The target is the ribosome-recycling factor from Leptospira biflexa serovar Patoc.

Target sequence: MVDEIIKSMQSKMDKTVDALKKDFGTIRTGKANPMMVEDVRVDYYGTLTPLNQLGKIACPEPRVILITPFEKGMLKDIEKAIFAASLGLTPNNDGSSIRINIPELTGERRKELAKVVKQKAEEKKVAIRNIRRDANDELKKHQSEMSQDEVKGHQDKIQKITDSYIAKLGDLEKEKEKEITTL

Starting design, a nanobody: QVQLVESGGGLVQAGGSLRLSCAASGRTFSRLSMGWFRQAPGKEREFVAAIRWEDDNTYYADSVKGRFTISRDNAKNTVYLQMNSLKPEDTAVYYCAARVPRDGSSDESDAEDYWGQGTQVTVSS

A model of the two together, with the target as the first chain:
């Protein structure tokens, strides 16, 4: 009963952490990320095909995207598709792979993104606290089945778990802010 | 001049299996890069699977990974698509395609594309 309440709470909190990771993945900081090009549509046998199905996309350095096509004959088509996607990215074709260097952010843009990162993290921390509140409310429905010491023990456990998830969100926020200020 | 003939299409229940074949004639099969594509009614043609002639490496669309397997038999000049765990959304005309380097060229981008006529696969719920 209580174990199911806590398990459900943790599941919702895990999803909240995953949602923040996804939000941070969409913020362009100058750090290379395969998601930047993986959906670029490439002409393969006359068929527009997502790039991630035609080659390996890696980030060997923080500001470099490296695309190694499964077939070398695709290099020109991939290069053309990246230019056509108008992403502000300049592919460099070396005959075996395509390399994209990601430009640095301006100081003004860095400040704008830092505010977005802080706002997104706070929204998720609020969501965590709401999940905690719901779990405590559910615990109260079974209060007559437990001693006061048992109820307090469960509430303390819920709070301890909550604090760990708040810390996880704080760590994600700190890592993203560092990425913005150092790249 | 490469001629491609697909076979093996048909009607199958969801969860079932089919094996498509694409026989190639006219050129040495060992230099043919081959792939399967499909087009469902009202949708754009999409990539399904490919096999690279140099090393038999295989590549799959995300929607079919783990369910479909492409393979080749050089003695029969034939490429196969084993389709398992079929779903209604796999219903489409399946096309075989081949890419052939032009004579006297080692440049993979200097190649000709050939297509089969297609074979219908229908997966009933």
């Amino acid at each position: 009963m209580v174990d199911e309440i806590i398990k459900s709470m943790q599941s919702k909190m895990d999803k909240t952490v995953d949602a923040l990771k996804k939000d941070f993945g969409t913020i362009r900081t100058g750090k290379a990320n395969p998601m930047m090009v993986e959906d670029v549509r490439v002409d393969y046998y006359g068929t527009l095909t997502p790039l991630n199905q035609l080659g390996k996309i890696a980030c060997p350095e923080p500001r470099v995207i490296l695309i190694t096509p499964f077939e070398k004959g695709m290099l020109k088509d991939i290069e053309k598709a990246i230019f056509a996607a108008s992403l502000g990215l300049t592919p460099n074709n070396d005959g075996s792979s395509i390399r994209i260097n990601i430009p640095e952010l301006t100081g003004e843009r860095r400040k704008e993104l830092a505010k977005v990162v802080k706002q997104k993290a706070e929204e998720k921390k609020v969501a965590i606290r709401n999940i905690r509140r719901d779990a405590n409310d559910e615990l109260k429905k079974h209060q007559s089945e437990m001693s006061q010491d048992e109820v307090k023990g469960h509430q303390d456990k819920i709070q301890k778990i909550t604090d760990s998830y708040i810390a996880k969100l704080g760590d994600l926020e700190k890592e993203k802010e560092k990425e913005i200020t150092t790249l | 001049q490469v001629q491609l003939v697909e076979s093996g299409g048909g009607l199958v229940q969801a969860g079932g299996s089919l094996r498509l074949s694409c026989a190639a004639s006219g050129r040495t099969f060992s230099r043919l890069s081959m792939g399967w594509f499909r087009q469902a009614p009202g949708k754009e043609r999409e990539f399904v699977a490919a096999i690279r002639w140099e090393d038999d490496n295989t590549y799959y669309a995300d929607s079919v990974k783990g369910r479909f397997t492409i393979s080749r038999d050089n003695a029969k000049n034939t490429v196969y698509l084993q389709m398992n765990s079929l779903k209604p959304e796999d219903t489409a005309v399946y096309y075989c395609a081949a890419r052939v380097p032009r004579d006297g060229s080692s440049d993979e981008s200097d190649a000709e594309d050939y297509w089969g006529q297609g074979t219908q696969v229908t997966v009933s719920s």

Every structure and every change in binding described here is a computer model's prediction; none of it has been measured.

## Trial 1: A97R

The working design is the starting sequence, and residues are numbered in order along each chain. Position 97 of the binder lies in CDR3, the long third loop. A97R replaces a very small, neutral side chain with a long, positively charged one. Does the interface have room for it?

Result: A97R is less likely to bind, by the model, and the working design stays as it is. In that design Ala97 rests against the target's Tyr45, a loop residue. With arginine, the model does not settle on a placement it trusts, so no new contacts can be read. The likely problem is size: a small residue fits against Tyr45 where a long one may not.

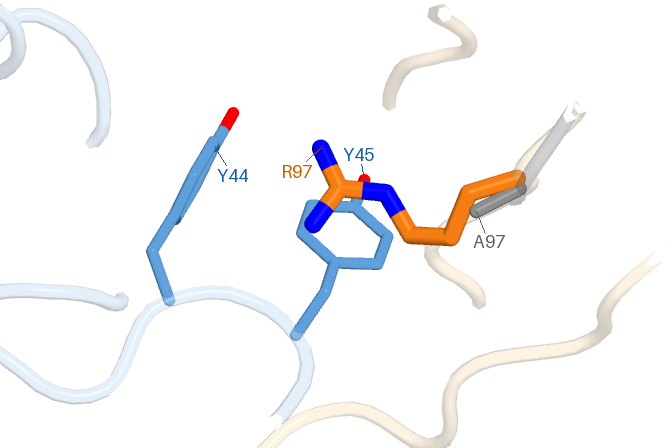
A97R laid onto the earlier design's pose, with the old side chain in gray, the new one in orange, and the target's Tyr44 and Tyr45 in blue. Each close-up shows one of several predicted models, with close polar atoms joined by dashes; only those that persist from model to model count as bonds in the text.

## Trial 2: D113R

Asp113 is near the far end of the binder's CDR3. D113R swaps a short, negative side chain for a long, positive one. What does reversing the charge do here?

Result: The model rates this change less likely to bind, and it is not kept. Asp113 sits against the target's Tyr45 in the working design. The arginine version gives no placement firm enough to show what replaces that contact. Both size and charge change at once, and the contacts do not say which matters.

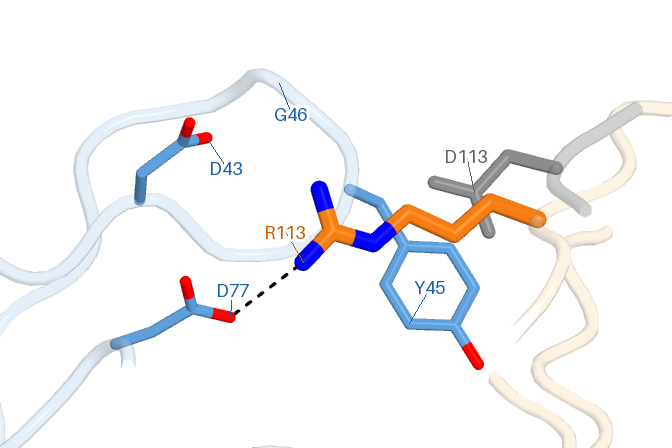
D113R, shown with the target's Asp43, Tyr45, Gly46 and Asp77.

## Trial 3: D113G

The same binder position is changed again, this time to glycine. D113G removes the side chain altogether instead of enlarging it. Is an empty space better than aspartate?

Result: No; D113G is predicted less likely to bind than the working design, which still carries Asp113. The model again reaches no dependable placement. Glycine has no side chain to lay against the target's Tyr45, which may be part of the loss. That reason cannot cover D113R, where the side chain is larger rather than missing.

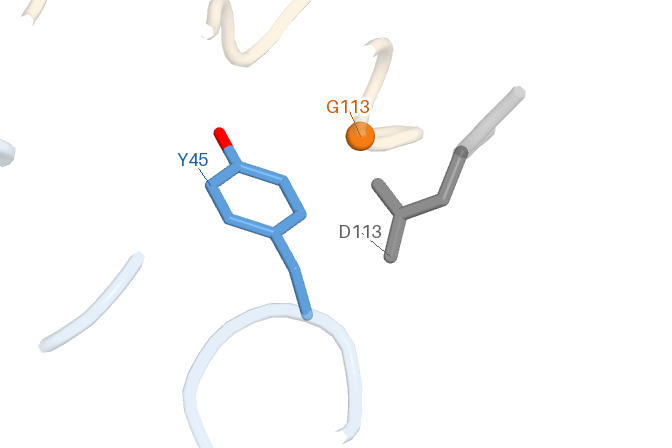
D113G, shown with the target's Tyr45.

## Trial 4: S33E

Ser33 is in CDR1, the first binding loop. S33E trades a small, uncharged polar side chain for a longer, negative one. Can this part of the binder carry a charge?

Result: By the model, S33E is less likely to bind, so serine stays. In the working design the backbone of Ser33, not its side chain, hydrogen-bonds to the target's Tyr45. Glutamate has a backbone too, so the swap need not remove that bond directly. More likely the bulkier, charged side chain is what fits badly, though without a trusted placement this remains an inference.

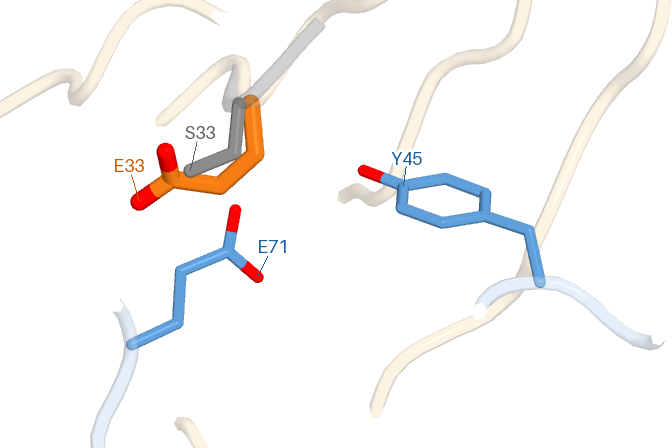
S33E laid onto the earlier design's pose, shown with the target's Tyr45 and Glu71.

## Trial 5: E108M

Glu108 is in the binder's CDR3. Methionine is of similar length but has no charge and is far more hydrophobic. Does E108M help or hurt?

Result: It hurts: the model finds this variant less likely to bind, and Glu108 is retained. The glutamate makes only slight contact with the target's Lys72 and Gly73, both in a helix. Even so, a negative charge near a lysine is a plausible asset, and methionine cannot supply it. The variant's own placement is too uncertain to test that idea.

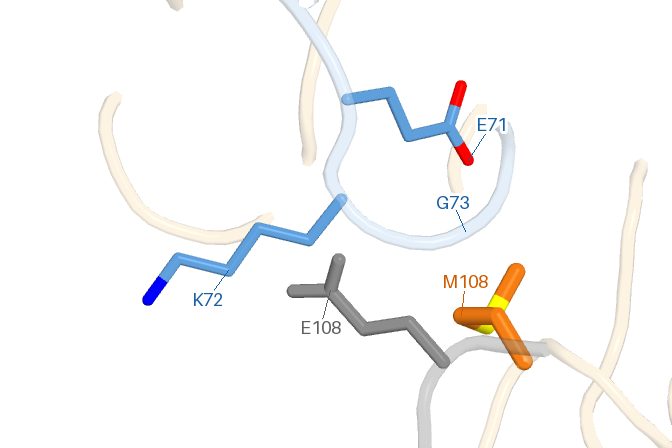
E108M, shown with the target's Glu71, Lys72 and Gly73.

## Trial 6: R31I

Arg31 is in CDR1, two residues before Ser33. R31I replaces a long, positive side chain with a compact, greasy one. How much can this change matter?

Result: R31I is far more likely to bind, by the model, and becomes the working design. Yet position 31 has no steady contact with the target either before or after. The differences appear elsewhere in the binder: Ser33 gains hydrogen bonds to the target's Tyr45 and Glu71, and Tyr59 gains one to Tyr44. These gains accompany the better prediction, but the contacts do not show how isoleucine brings them about.

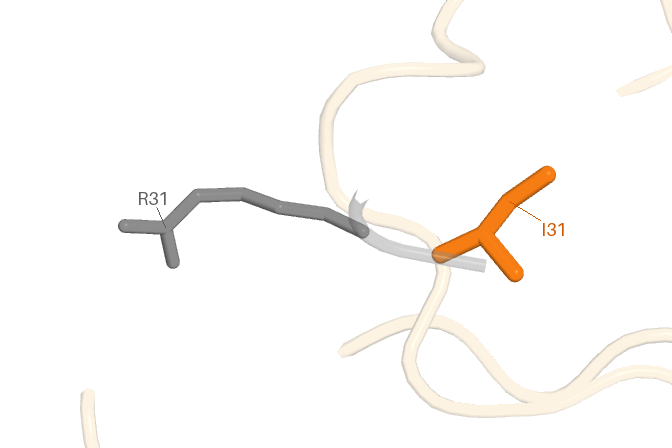
R31I, with the old binder laid onto the new pose and no target residue close enough to be drawn.

## Trial 7: Y59S

Tyr59 is in CDR2, the second binding loop. Y59S cuts a large aromatic side chain down to a small polar one. Does the interface miss the ring?

Result: The two versions are about equally likely to bind, by the model, so the working design keeps Tyr59. That tyrosine hydrogen-bonds to the target's Tyr44 and Glu71 and lies against both of them and Phe70. Ser59 keeps only the contact with Phe70 and adds a hydrogen bond to the backbone of Gln53. Elsewhere, the binder's Ala50 and Arg52 now touch Phe70 and Asp62 hydrogen-bonds to Asn52, while Ser109 loses its contact with Lys76. These gains may offset what the tyrosine gave.

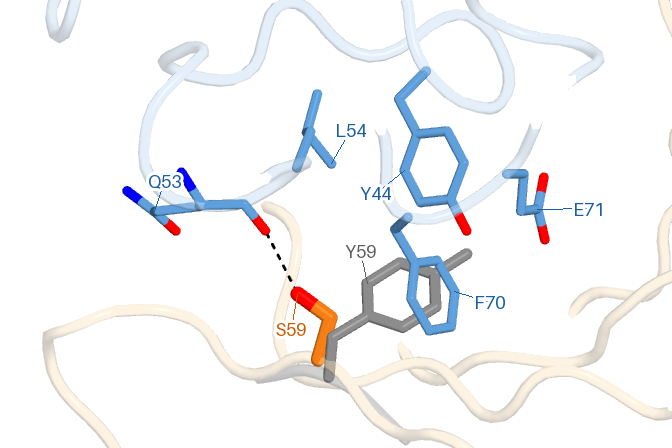
Y59S, shown with the target's Tyr44, Gln53, Leu54, Phe70 and Glu71.

## Trial 8: Y59D

Position 59 changes again from tyrosine, now to aspartate. Y59D gives a side chain that is small, like serine, but negatively charged. Does the charge make a difference?

Result: Y59D is far less likely to bind, by the model, and is set aside. The tyrosine it replaces contacts the target's Tyr44, Phe70 and Glu71, and the aspartate version has no placement the model trusts. Since the small, neutral serine holds level here, size alone is a poor explanation. A negative charge close to Glu71, which is also negative, is a likelier one.

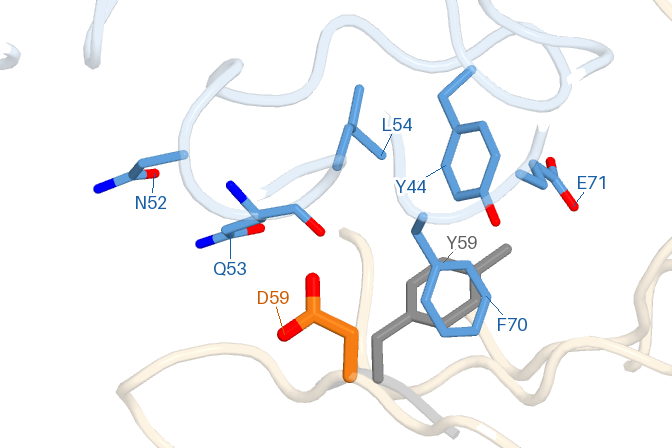
Y59D, shown with the target's Tyr44, Asn52, Gln53, Leu54, Phe70 and Glu71.

## Trial 9: M34W

Met34 is in the binder's CDR1, next to Ser33. M34W puts a much larger aromatic side chain in its place. Is there something to gain from the extra surface?

Result: Apparently not. The model makes this variant far less likely to bind, and methionine remains. Met34 has only a slight contact with the target's Tyr45, so little direct contact is at stake. Tryptophan's bulk may disturb its surroundings, but the variant's placement is too unsure to confirm it.

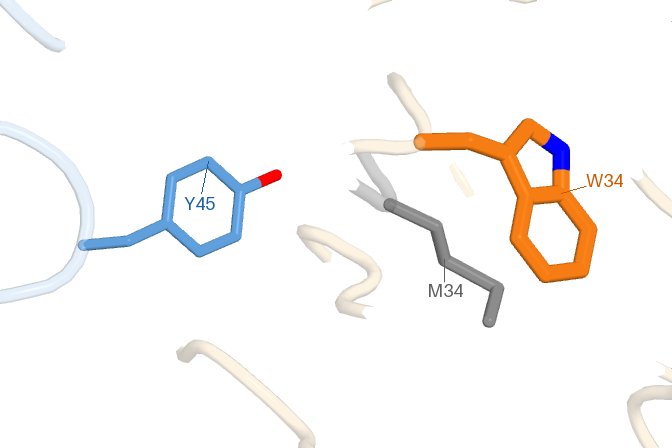
M34W, shown with the target's Tyr45.

## Trial 10: A98V

Ala98 is in CDR3, between Ala97 and Arg99. A98V adds a little hydrophobic bulk and no charge. Is that enough to shift the prediction?

Result: A98V is more likely to bind, by the model, and is carried forward alongside Ile31. The contacts do not explain why. Residue 98 grazes the target's Tyr45 as alanine and does the same as valine. The one recorded difference is a loss: the binder's Arg99 no longer forms a salt bridge with the target's Glu71.

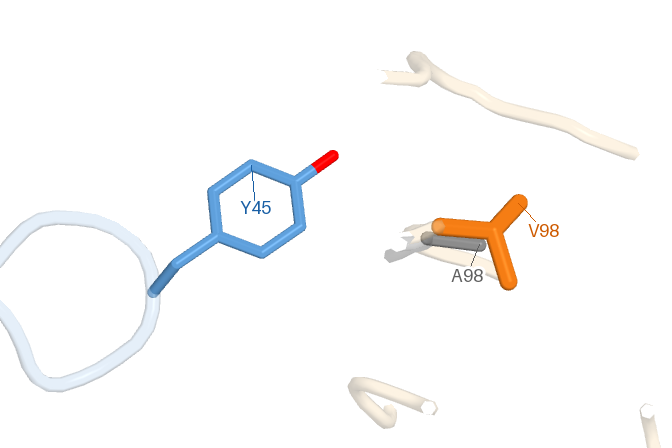
A98V, shown with the target's Tyr45.

## Trial 11: Y59V

The working design still has tyrosine at position 59 in CDR2. Y59V replaces it with a medium-sized, purely hydrophobic side chain that cannot hydrogen-bond. How does that trade come out?

Result: This variant is predicted more likely to bind, and Val59 joins the working design. The hydrogen bonds from Tyr59 to the target's Tyr44 and Glu71 disappear, but Val59 still lies against Phe70. Around it, the binder's Ala50 and Arg52 also come to rest on Phe70, and Phe47 reaches Leu54. A hydrophobic side chain suits a hydrophobic neighbor such as Phe70, which probably contributes.

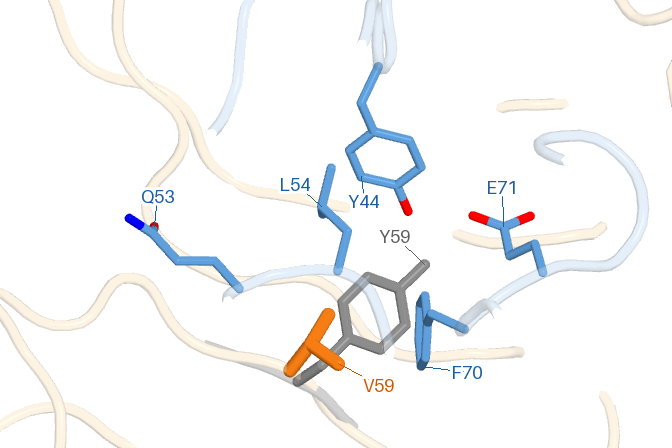
Y59V, shown with the target's Tyr44, Gln53, Leu54, Phe70 and Glu71.

## Trial 12: V98A

V98A returns position 98 in CDR3 to its original alanine, now with Val59 present. Does the binder still depend on the valine?

Result: There is little to separate them; the model finds both about equally likely to bind, and Val98 stays. Either residue makes the same slight contact with the target's Tyr45. The benefit of valine seen beside Tyr59 therefore does not clearly persist beside Val59, and the contacts give no reason.

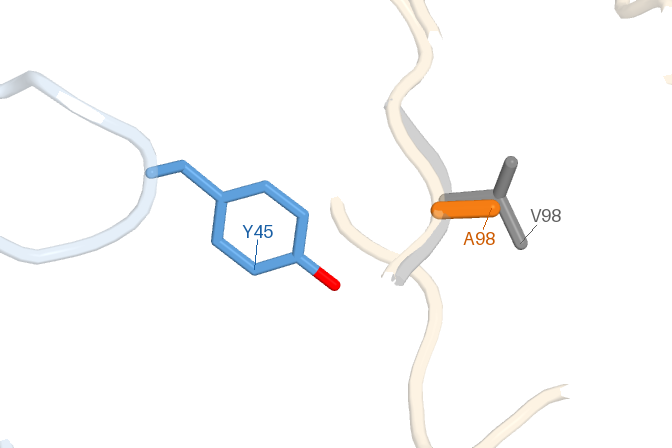
V98A, shown with the target's Tyr45.

## Trial 13: R52L

Arg52 is in the binder's CDR2. R52L keeps a fair-sized side chain but removes its charge and its ability to hydrogen-bond. Will a greasy residue do as well?

Result: With leucine the binder is less likely to bind, by the model, so Arg52 is kept. Arginine both lies against the target's Phe70 and hydrogen-bonds to its backbone. Leucine still touches Phe70, and Glu71 as well, but cannot make that bond. Its loss is the probable cost, one that a regained salt bridge between the binder's Arg99 and Glu71 does not make up.

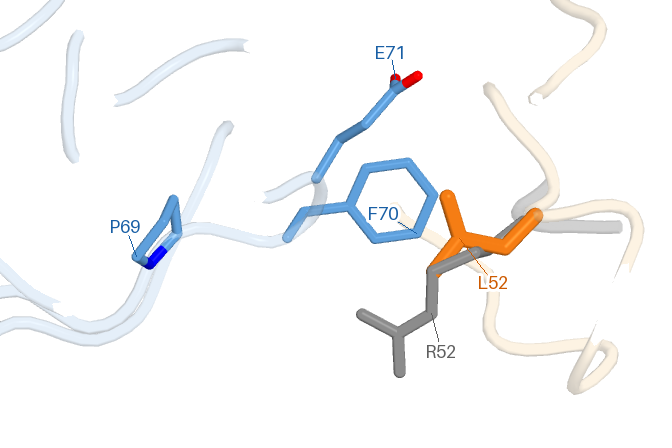
R52L, shown with the target's Pro69, Phe70 and Glu71.

## Trial 14: D113Y

Position 113 in CDR3 still holds aspartate. D113Y brings in a large, neutral aromatic side chain. How does the working design take it?

Result: The prediction hardly moves: D113Y is about as likely to bind, and Asp113 stays. Tyrosine rests against the target's Tyr45 just as aspartate does, and the binder's Arg99 regains its salt bridge with Glu71. Keeping the Tyr45 contact may be why this change is tolerated, and it suggests that a negative charge is not essential here.

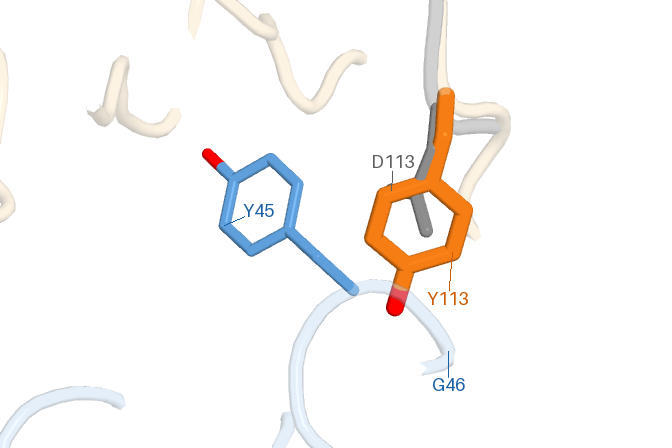
D113Y, shown with the target's Tyr45 and Gly46.

## Trial 15: I51L

Ile51 is in the binder's CDR2. I51L exchanges two hydrophobic side chains of equal size that differ only in shape. Is the interface sensitive to that?

Result: Not noticeably. The model sees no real difference in how likely the two are to bind, and isoleucine remains. Both make the same slight contact with the target's Phe70, as might be expected from such similar residues.

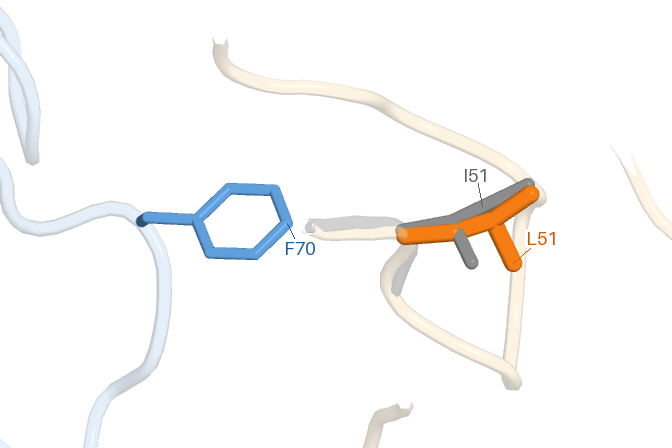
I51L, shown with the target's Phe70.

## Trial 16: R99I

Arg99 is in the middle of the binder's CDR3 contact region. R99I removes a long, positive side chain and leaves a shorter, hydrophobic one. Can the loop manage without the arginine?

Result: R99I is far less likely to bind, by the model, and is not adopted. Arg99 lies against the target's Tyr45 and hydrogen-bonds to it through its backbone. Ile99 still touches Tyr45, but that bond is gone and the whole binder shifts. Ser33 loses its hydrogen bonds to Tyr45, and Phe37 loses its contact there. The shift probably accounts for much of the damage, though the contacts do not show what sets it off.

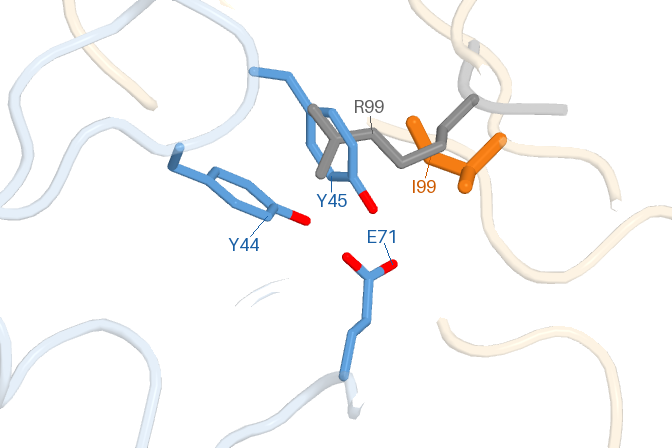
R99I, shown with the target's Tyr44, Tyr45 and Glu71.

## Trial 17: L32Y

Leu32 is in the binder's CDR1, between Ile31 and Ser33. L32Y adds an aromatic ring and a polar hydroxyl group. Does either find a use?

Result: Neither seems to, since the variant is about as likely to bind, by the model, and Leu32 stays. Leucine and tyrosine make the same slight contact with the target's Glu71, consistent with a position that matters little.

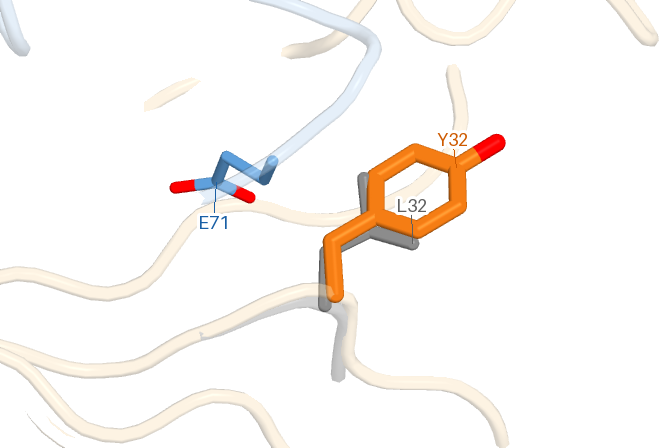
L32Y, shown with the target's Glu71.

## The final design

The best design overall is the starting nanobody with R31I + A98V + Y59V. It is far more likely to bind than the start, by the model, which has moderate confidence in the predicted interface.

Final design: QVQLVESGGGLVQAGGSLRLSCAASGRTFSILSMGWFRQAPGKEREFVAAIRWEDDNTVYADSVKGRFTISRDNAKNTVYLQMNSLKPEDTAVYYCAVRVPRDGSSDESDAEDYWGQGTQVTVSS

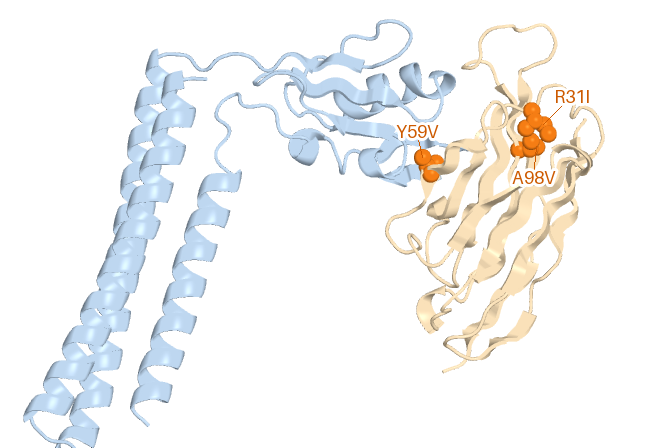
The whole final complex, with the target in pale blue, the binder in pale orange, and the side chains that differ from the start as orange spheres.

## What this target wants from a binder

The predictions favor a binder centered on the target's Tyr45, with a second anchor at Phe70. Around Tyr45, they favor a small residue at position 97, serine at 33 and arginine at 99. A long arginine at 97, a charged glutamate at 33 and isoleucine at 99 all fare worse. Position 113 accepts aspartate or tyrosine but not glycine or arginine, although tyrosine was tried in a later working design than the other two. Tryptophan at 34 is best avoided.

Around Phe70, arginine at 52 is favored for its hydrogen bond to the target's backbone. Position 59 favors valine, with serine about level with tyrosine; aspartate is the one to avoid, probably because Glu71 is close by. Glutamate at 108, near Lys72, is also worth keeping.

Some lessons are less certain. Isoleucine at 31 brings the largest predicted gain without touching the target, so its benefit must be indirect. Valine at 98 helps beside Tyr59 but makes little difference beside Val59. Positions 32 and 51 tolerate the single change tried at each. The framework residues Phe37, Arg45 and Phe47 contact the strand and loop around Tyr44, Tyr45 and Thr47, but no trial changes them, so their importance is only suggested by those contacts.